# Reading a nanobody interface with a blue copper protein, substitution by substitution

The starting design is a nanobody (VHH) that sits against the surface loops of its target, a blue (type 1) copper domain-containing protein from Betaproteobacteria. All structures and outcomes here are computed, and no experiment has tested them.

Target sequence: MQFKPAALTVKRGDRVVWVNRDVVPHNATADKAFASPAIAPGASWATTVSKPGQHAYVCTLHPMMKATLAVK

Starting design: QVKLEESGGGLVQAGRSLRLSCAASEHLSNFDYVGWFRQAPGKERESVAVIKIKVDKTSYADSVKGRFTISRDNAKKTLYLQMNSLKPEDTAVYYCAALSLSPGAKASWGQGTQVTVSS

Here is the predicted structure of the unmutated complex.
């Protein structure tokens, strides 16, 4: 259970897609930037990222799953 | 908070079998997912076998398909993992987990049981 890649750099206005390839639900939650719903096994969720900076995010269902999205 | 307690781990020779048990403090039907996870030293915790409760669907990691079987006894509030044809690569701490999909929910975890498979 991990986000791949654990660190990703994108530009403001990019559309970022999370694909759940695991057998349990996950989400991607950054307190100040974005919060996905539960993403079912085999499903995906996307958002447009607009705030510049480094956004630490987690799966709130499995808080040991952590990653960073850097928005330039 | 549900309490989950794993048992049945131990040292076993490759090719042999073990059965893990997980006793829950409440009915397994109260959850959306229940399952077994494992963590080997220096690796991330991974899904092994999961039951999606409401549709009674089992799913397995590719590495264990055909060798491991997840099952449950609702009356005993117990989840099982039958592990056959064990390999040294199956050596890990095995965790039982339960999850309800609700706002603010987190998975509940047992403390784990060690499984060591010698060649």
């Amino acid at each position: 259970m991990q986000f791949k890649p654990a660190a990703l750099t994108v530009k403001r206005g990019d559309r970022v897609v999370w694909v759940n390839r695991d057998v349990v639900p996950h989400n991607a939650t950054a307190d100040k930037a974005f919060a996905s719903p539960a993403i079912a096994p085999g499903a995906s969720w996307a958002t447009t990222v607009s705030k510049p900076g480094q956004h630490a995010y987690v799966c709130t269902l499995h808080p040991m799953m952590k990653a960073t999205l850097a928005v330039k | 908070q549900v309490k989950l307690e794993e048992s049945g781990g131990g040292l076993v020779q490759a090719g042999r079998s073990l059965r893990l048990s997980c006793a829950a403090s409440e009915h397994l039907s109260n959850f959306d997912y229940v399952g077994w996870f494992r963590q080997a030293p220096g690796k991330e915790r991974e899904s092994v076998a999961v039951i999606k409760i409401k549709v009674d669907k089992t799913s397995y990691a590719d590495s264990v398909k055909g060798r491991f079987t997840i099952s449950r006894d609702n009356a005993k509030k117990t989840l099982y993992l039958q592990m056959n044809s064990l390999k040294p690569e199956d050596t890990a701490v095995y965790y039982c987990a339960a999850l309800s999909l609700s706002p603010g929910a987190k998975a509940s975890w047992g403390q784990g049981t060690q499984v060591t498979v010698s060649s």

Residues are numbered sequentially along each chain, without an antibody numbering scheme.

The binder uses both its framework and its CDR loops. In the framework, F37, R45 and W109 gather around target M1, with R45 also forming a backbone hydrogen bond to it and W109 reaching target M64. Binder E44 lies against target Q2, and binder S47 hydrogen-bonds to target D22.

In CDR1, Y33 rests on target P25. In CDR2, V50 meets target V23 and V24, while S59 meets V23. In CDR3, L99 touches target L61, L101 touches target P25 and K106 touches target P63, and A107 shares a backbone hydrogen bond with L61.

Each mutant is compared with the parent sequence, meaning the best design up to that point. All substitutions are in the binder.

## 1. Y33M

What happens when the CDR1 tyrosine becomes methionine?

Result: Y33M is predicted to be strongly deleterious, and the parent sequence stays. Y33 lies against target P25, whereas the mutant cannot be placed on the target with confidence. Aromatic rings stack well against proline, so a flexible methionine may be a poor replacement for that flat surface.

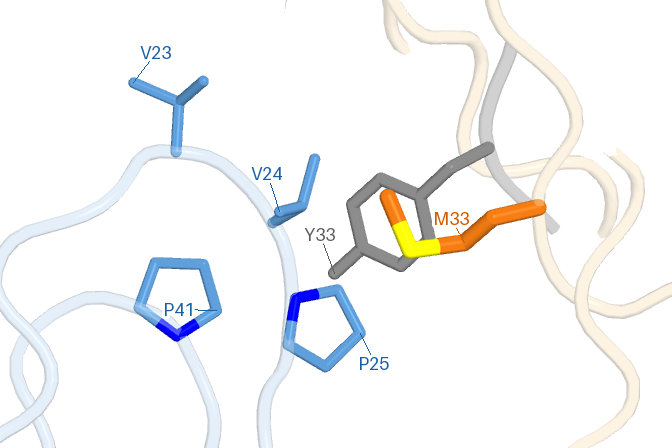
Y33M near target V23, V24, P25 and P41, with the old side chain gray, the new one orange and target residues blue. Here and below, any dashes link polar atoms that lie close in one sampled model; the text goes by what most predictions agree on, which may be fewer bonds.

## 2. A105L

How does the design respond to leucine in place of this CDR3 alanine?

Result: Predicted affinity decreases, so the substitution is dropped. A105 only grazes target T60 and L61, and with leucine the model finds no reliable binding arrangement. Such marginal starting contacts do not explain the loss.

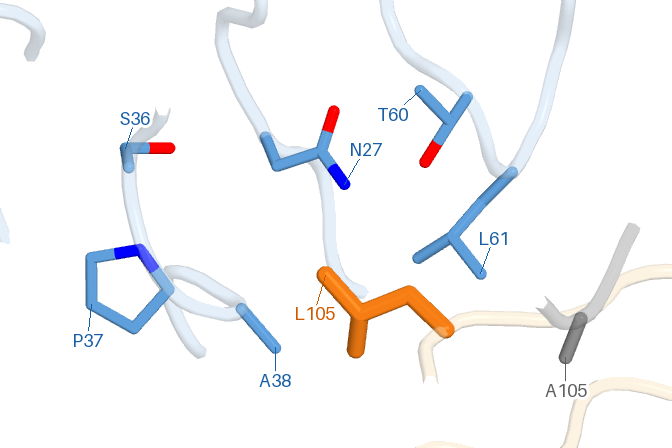
A105L with nearby target residues, including A38, T60 and L61.

## 3. V50L

What does lengthening valine to leucine do in CDR2?

Result: The mutant underperforms badly in silico and is set aside. V50 sits against target V23 and V24, but the leucine version has no trustworthy docked position. Both side chains are hydrophobic, which suggests that the difficulty is space: the extra carbon may crowd the target's valines.

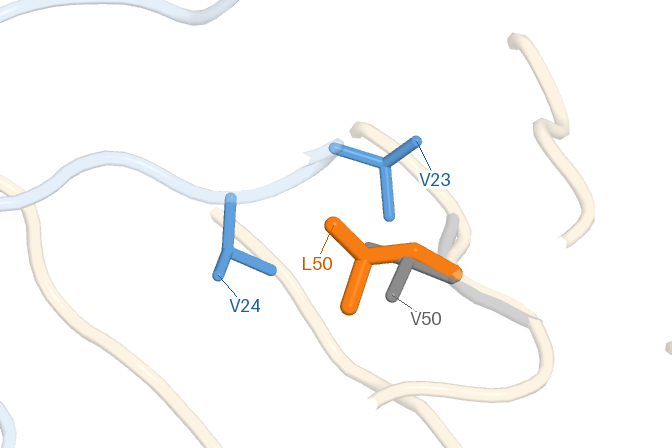
V50L beside target V23 and V24, with the mutant laid onto the parent's pose.

## 4. S59A

What follows from removing the hydroxyl of this CDR2 serine?

Result: S59A is predicted to be beneficial and enters the parent sequence. Alanine keeps serine's contact with target V23, and binder F37 gains a contact with target V24. A valine side chain offers a hydroxyl no hydrogen-bond partner, so a plain methyl group is probably the better neighbor.

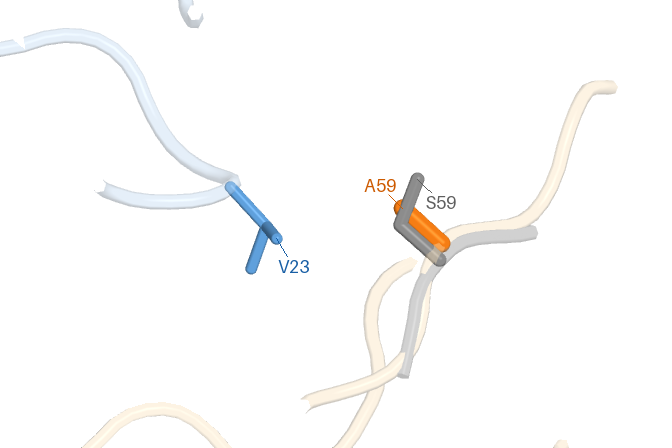
S59A next to target V23.

## 5. G104R

How does arginine compare with glycine at this CDR3 position?

Result: G104R underperforms in silico, leaving the parent sequence unchanged. Neither residue makes steady contact with the target, yet the interface shifts. Binder R45 gains target M64, binder L101 gains target A38, and the binder A105 backbone hydrogen-bonds to target T60.

In exchange, binder K106 leaves target P63, binder W109 leaves target M1, and the backbone bond between binder A107 and target L61 disappears. Glycine permits backbone angles that other residues disfavor, so replacing it may reshape the loop.

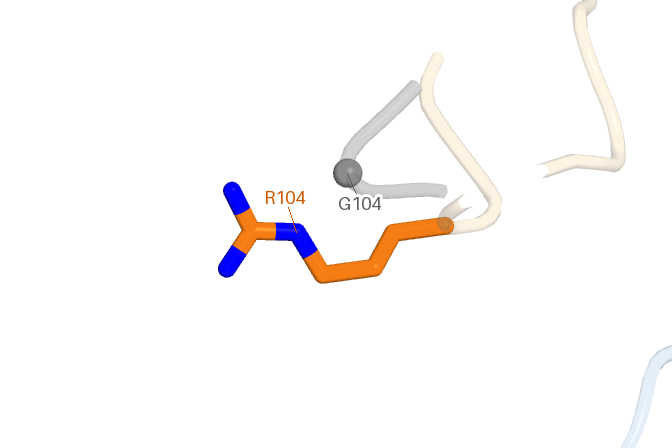
G104R, with no target residue close enough to be drawn.

## 6. A59L

What is the effect of a larger hydrophobic side chain at position 59?

Result: Predicted affinity falls, and A59 is retained. Leucine touches target V23 just as alanine does, so the contacts alone do not account for the difference. Taken with S59A, the result suggests that this position suits a side chain that is small as well as nonpolar.

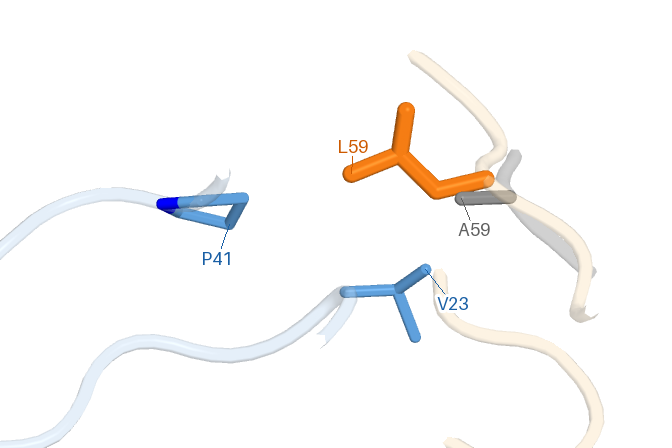
A59L with target V23 and P41.

## 7. K106P

What happens when this CDR3 lysine is exchanged for proline?

Result: Predicted affinity increases, and the parent sequence becomes S59A/K106P. Proline preserves the contact with target P63, while binder L99 now also reaches target P25. Lysine's charge has nothing to pair with on P63. Proline offers a compact nonpolar ring instead, and its restricted backbone may help hold CDR3 in a suitable shape.

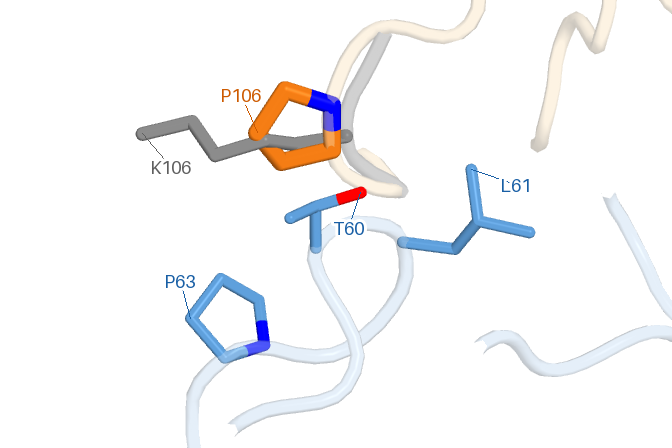
K106P alongside target T60, L61 and P63.

## 8. Y33I

How does a branched aliphatic residue fare in place of the CDR1 tyrosine?

Result: The mutant underperforms by a wide margin in silico, so tyrosine stays. In the current parent, Y33 covers target V24 as well as P25. With isoleucine, the placement of the binder becomes uncertain. Since methionine fares similarly, hydrophobicity alone seems insufficient, although these mutants cannot separate the role of the ring from that of the hydroxyl.

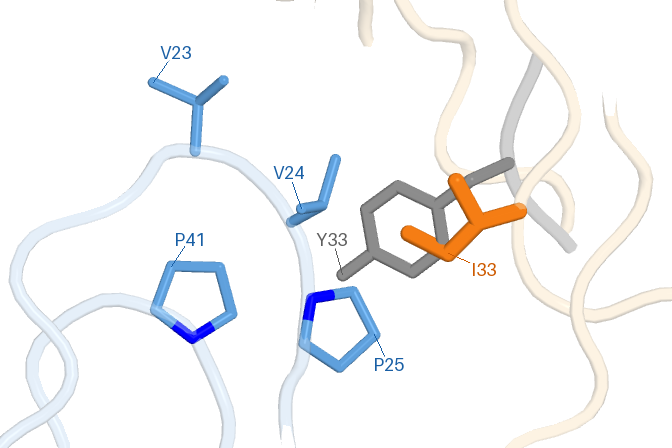
Y33I near target V23, V24, P25 and P41.

## 9. L101F

What does an aromatic ring do in place of this CDR3 leucine?

Result: Predicted affinity drops sharply, and the parent sequence keeps L101. Leucine rests against target P25, while the phenylalanine mutant yields no dependable model of the complex. Although binder Y33 presents a ring to the same proline, a bulky, rigid side chain may not fit from this direction.

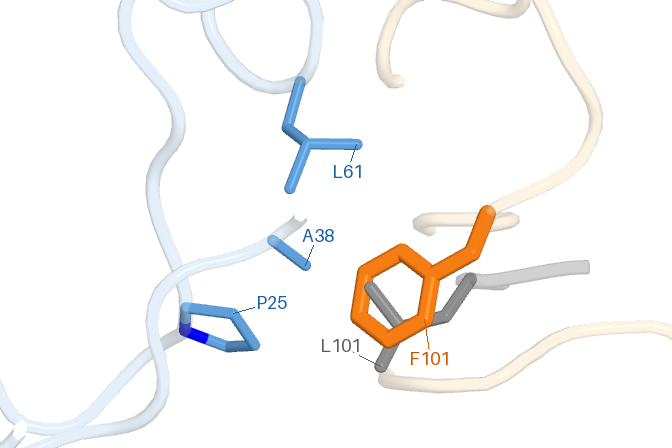
L101F with target P25, A38 and L61.

## 10. A107W

How does the interface respond when alanine 107 in CDR3 becomes tryptophan?

Result: A107W is predicted to be strongly deleterious and is not kept. Tryptophan retains alanine's backbone hydrogen bond with target L61, presses against target V24, L61 and H62, and hydrogen-bonds to H62. Binder P106 gains target L61, while binder W109 trades target M64 for H62.

The added contacts do not explain the decline. One possibility is that the large ring wedges into the interface and pushes W109 out of a better position. A longer set of contacts need not mean a better fit.

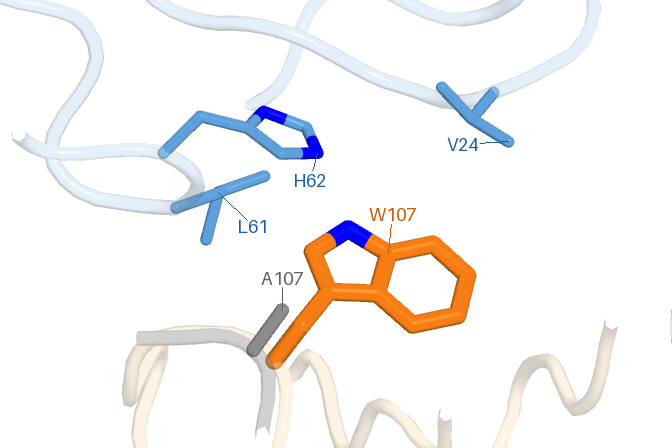
A107W beside target V24, L61 and H62.

## 11. L99I

What changes when this CDR3 leucine is swapped for its isomer?

Result: The mutant underperforms in silico, and L99 remains. Leucine spans target P25 and L61, whereas isoleucine keeps L61 but meets V24 instead of P25. Size and hydrophobicity are nearly the same, so shape is the likely cause: isoleucine branches closer to the backbone and directs its bulk elsewhere.

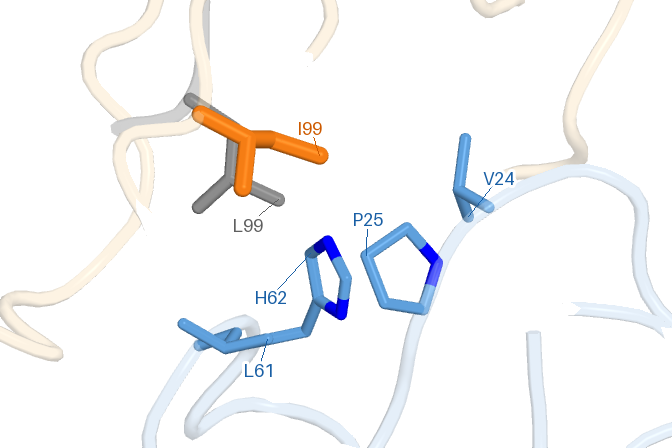
L99I among target V24, P25, L61 and H62.

## 12. P106N

How does a small polar residue compare with proline at position 106?

Result: Predicted affinity decreases steeply, so the parent sequence is unchanged. Asparagine still touches target P63 and adds target L61, so lost contact is not the explanation. It places a polar amide against nonpolar side chains and releases proline's backbone restraint, and either could be costly.

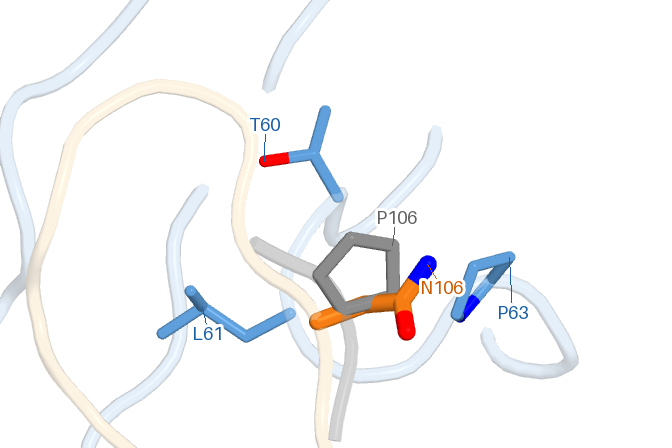
P106N with target T60, L61 and P63.

## 13. P106W

What does tryptophan do at the same position?

Result: P106W is predicted to be highly deleterious and is discarded. Where proline sits on target P63, tryptophan merely brushes target T60 and L61. Binder L99 loses target P25, and binder A107 loses its backbone bond with L61.

Meanwhile, binder R45 picks up target M64, and binder A105 touches L61 and forms a backbone hydrogen bond to T60. The loop appears to settle differently, and its new contacts do not seem to compensate.

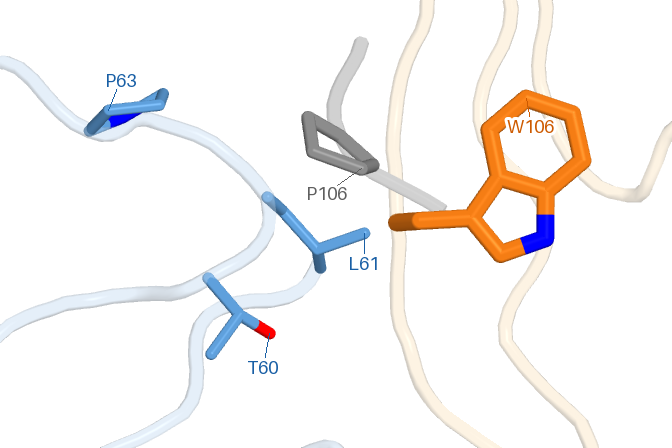
P106W with target T60, L61 and P63.

## 14. P106Y

And how does tyrosine behave there?

Result: In silico, this mutant greatly underperforms the parent sequence, which keeps its proline. Tyrosine gives up target P63 and only skims target T60 and L61. Binder L99 loses target P25, binder W109 loses target M1, and the backbone bond from binder A107 to L61 breaks.

The gains match those of G104R: binder R45 with target M64, binder L101 with target A38, and the binder A105 backbone with target T60. This recurring pattern suggests a less favorable alternative arrangement of CDR3.

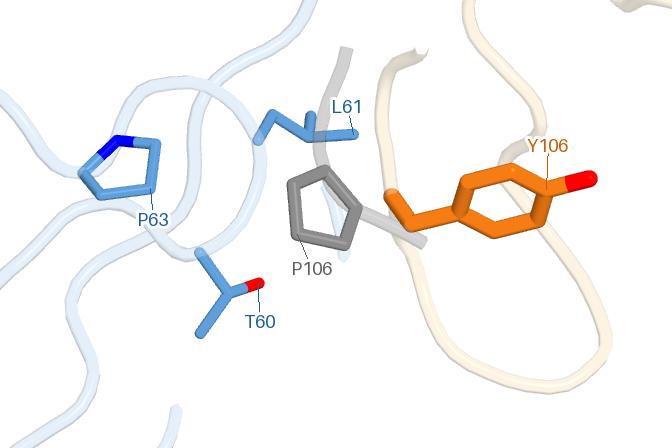
P106Y with target T60, L61 and P63.

## 15. L99K

What happens when position 99 carries a positive charge?

Result: A large decrease in affinity is predicted, and leucine is retained. L99 bridges target P25 and L61, but the lysine mutant has no convincing bound arrangement. Burying a charge between these nonpolar residues is probably expensive. Together with L99I, this points to a need for both leucine's shape and its hydrophobicity.

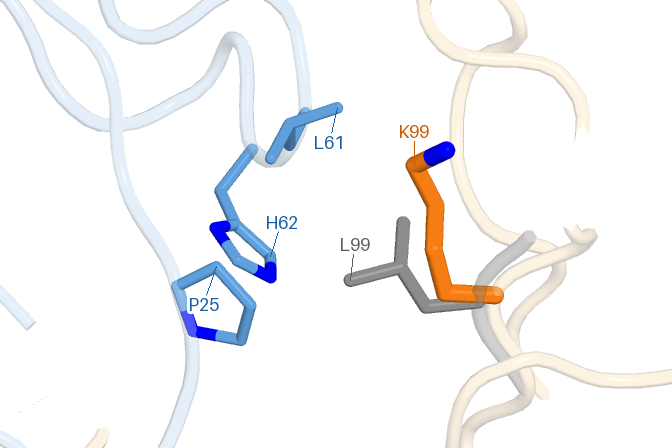
L99K near target P25, L61 and H62, with the mutant laid onto the parent's pose.

## 16. A105L

How does leucine at position 105 fare now that the parent carries S59A/K106P?

Result: The substitution is predicted to be roughly neutral, and the parent sequence stays as it is. Alanine makes only glancing contact with target L61, and leucine is similarly peripheral to T60 and L61. The same substitution is predicted to be deleterious in the starting design, so its effect seems to depend on the surrounding sequence. The neighboring proline may steady the loop, but no mutant isolates that effect.

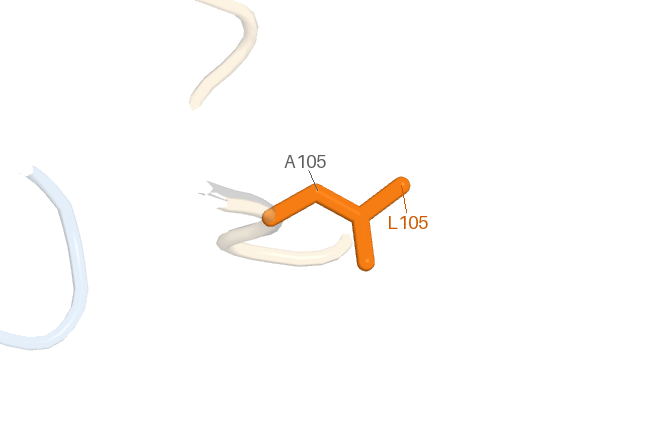
A105L, with no target residue near enough to be drawn.

## 17. V50A

What does shortening the CDR2 valine to alanine do?

Result: V50A outperforms the parent sequence in silico and is carried forward. Valine lies firmly against target V23 and V24, while alanine touches them only lightly. Lighter contact does not itself explain a gain, but the predictions follow size, favoring alanine over valine and valine over leucine. A smaller side chain may let the surrounding interface settle with less crowding.

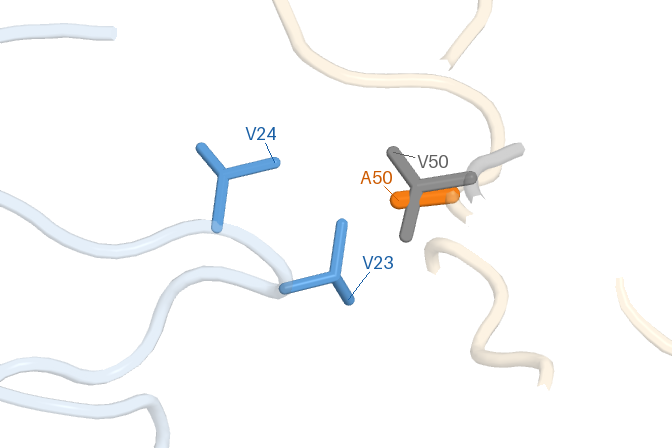
V50A beside target V23 and V24.

## The final design

The best design overall is V50A/S59A/K106P. It far outperforms the starting design in silico, although its predicted interface is only moderately confident.

Final design: QVKLEESGGGLVQAGRSLRLSCAASEHLSNFDYVGWFRQAPGKERESVAAIKIKVDKTAYADSVKGRFTISRDNAKKTLYLQMNSLKPEDTAVYYCAALSLSPGAPASWGQGTQVTVSS

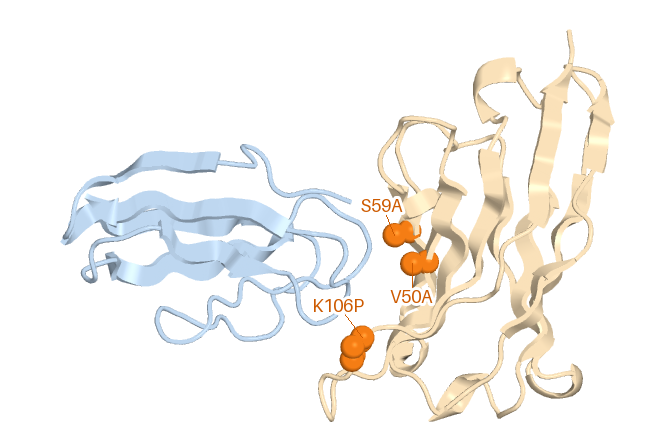
The whole final complex, with the target pale blue, the binder pale orange and the side chains that differ from the start shown as orange spheres.

## What this target wants from a binder

The predictions favor a close, largely nonpolar fit to the target's loops. Around target P25 and L61, they favor tyrosine at binder position 33 and leucines at 99 and 101, with both leucines touching both target residues in the final model. Facing target V23 and V24, they favor small nonpolar side chains, with alanine preferred at binder positions 50 and 59.

In the rest of CDR3, the preferred residues are proline at 106 against target P63, glycine at 104, and alanine at 107, whose backbone bonds to target L61. Position 105 is peripheral and gains nothing from leucine.

The framework carries the remainder of the modelled interface. Binder F37, R45 and W109 surround target M1, with F37 also reaching target V24 and W109 reaching target M64. Binder E44 meets target Q2, and binder S47 hydrogen-bonds to target D22. These positions are never varied, so their side-chain preferences remain untested.

The predictions disfavor methionine or isoleucine at binder position 33, added bulk at 50, 59, 101 and 107, and a charge or altered branching at 99. They also disfavor arginine at 104 and polar or large aromatic residues at 106. Overall, they favor compact side chains that preserve the seating of CDR3 over larger ones that simply reach more of the target.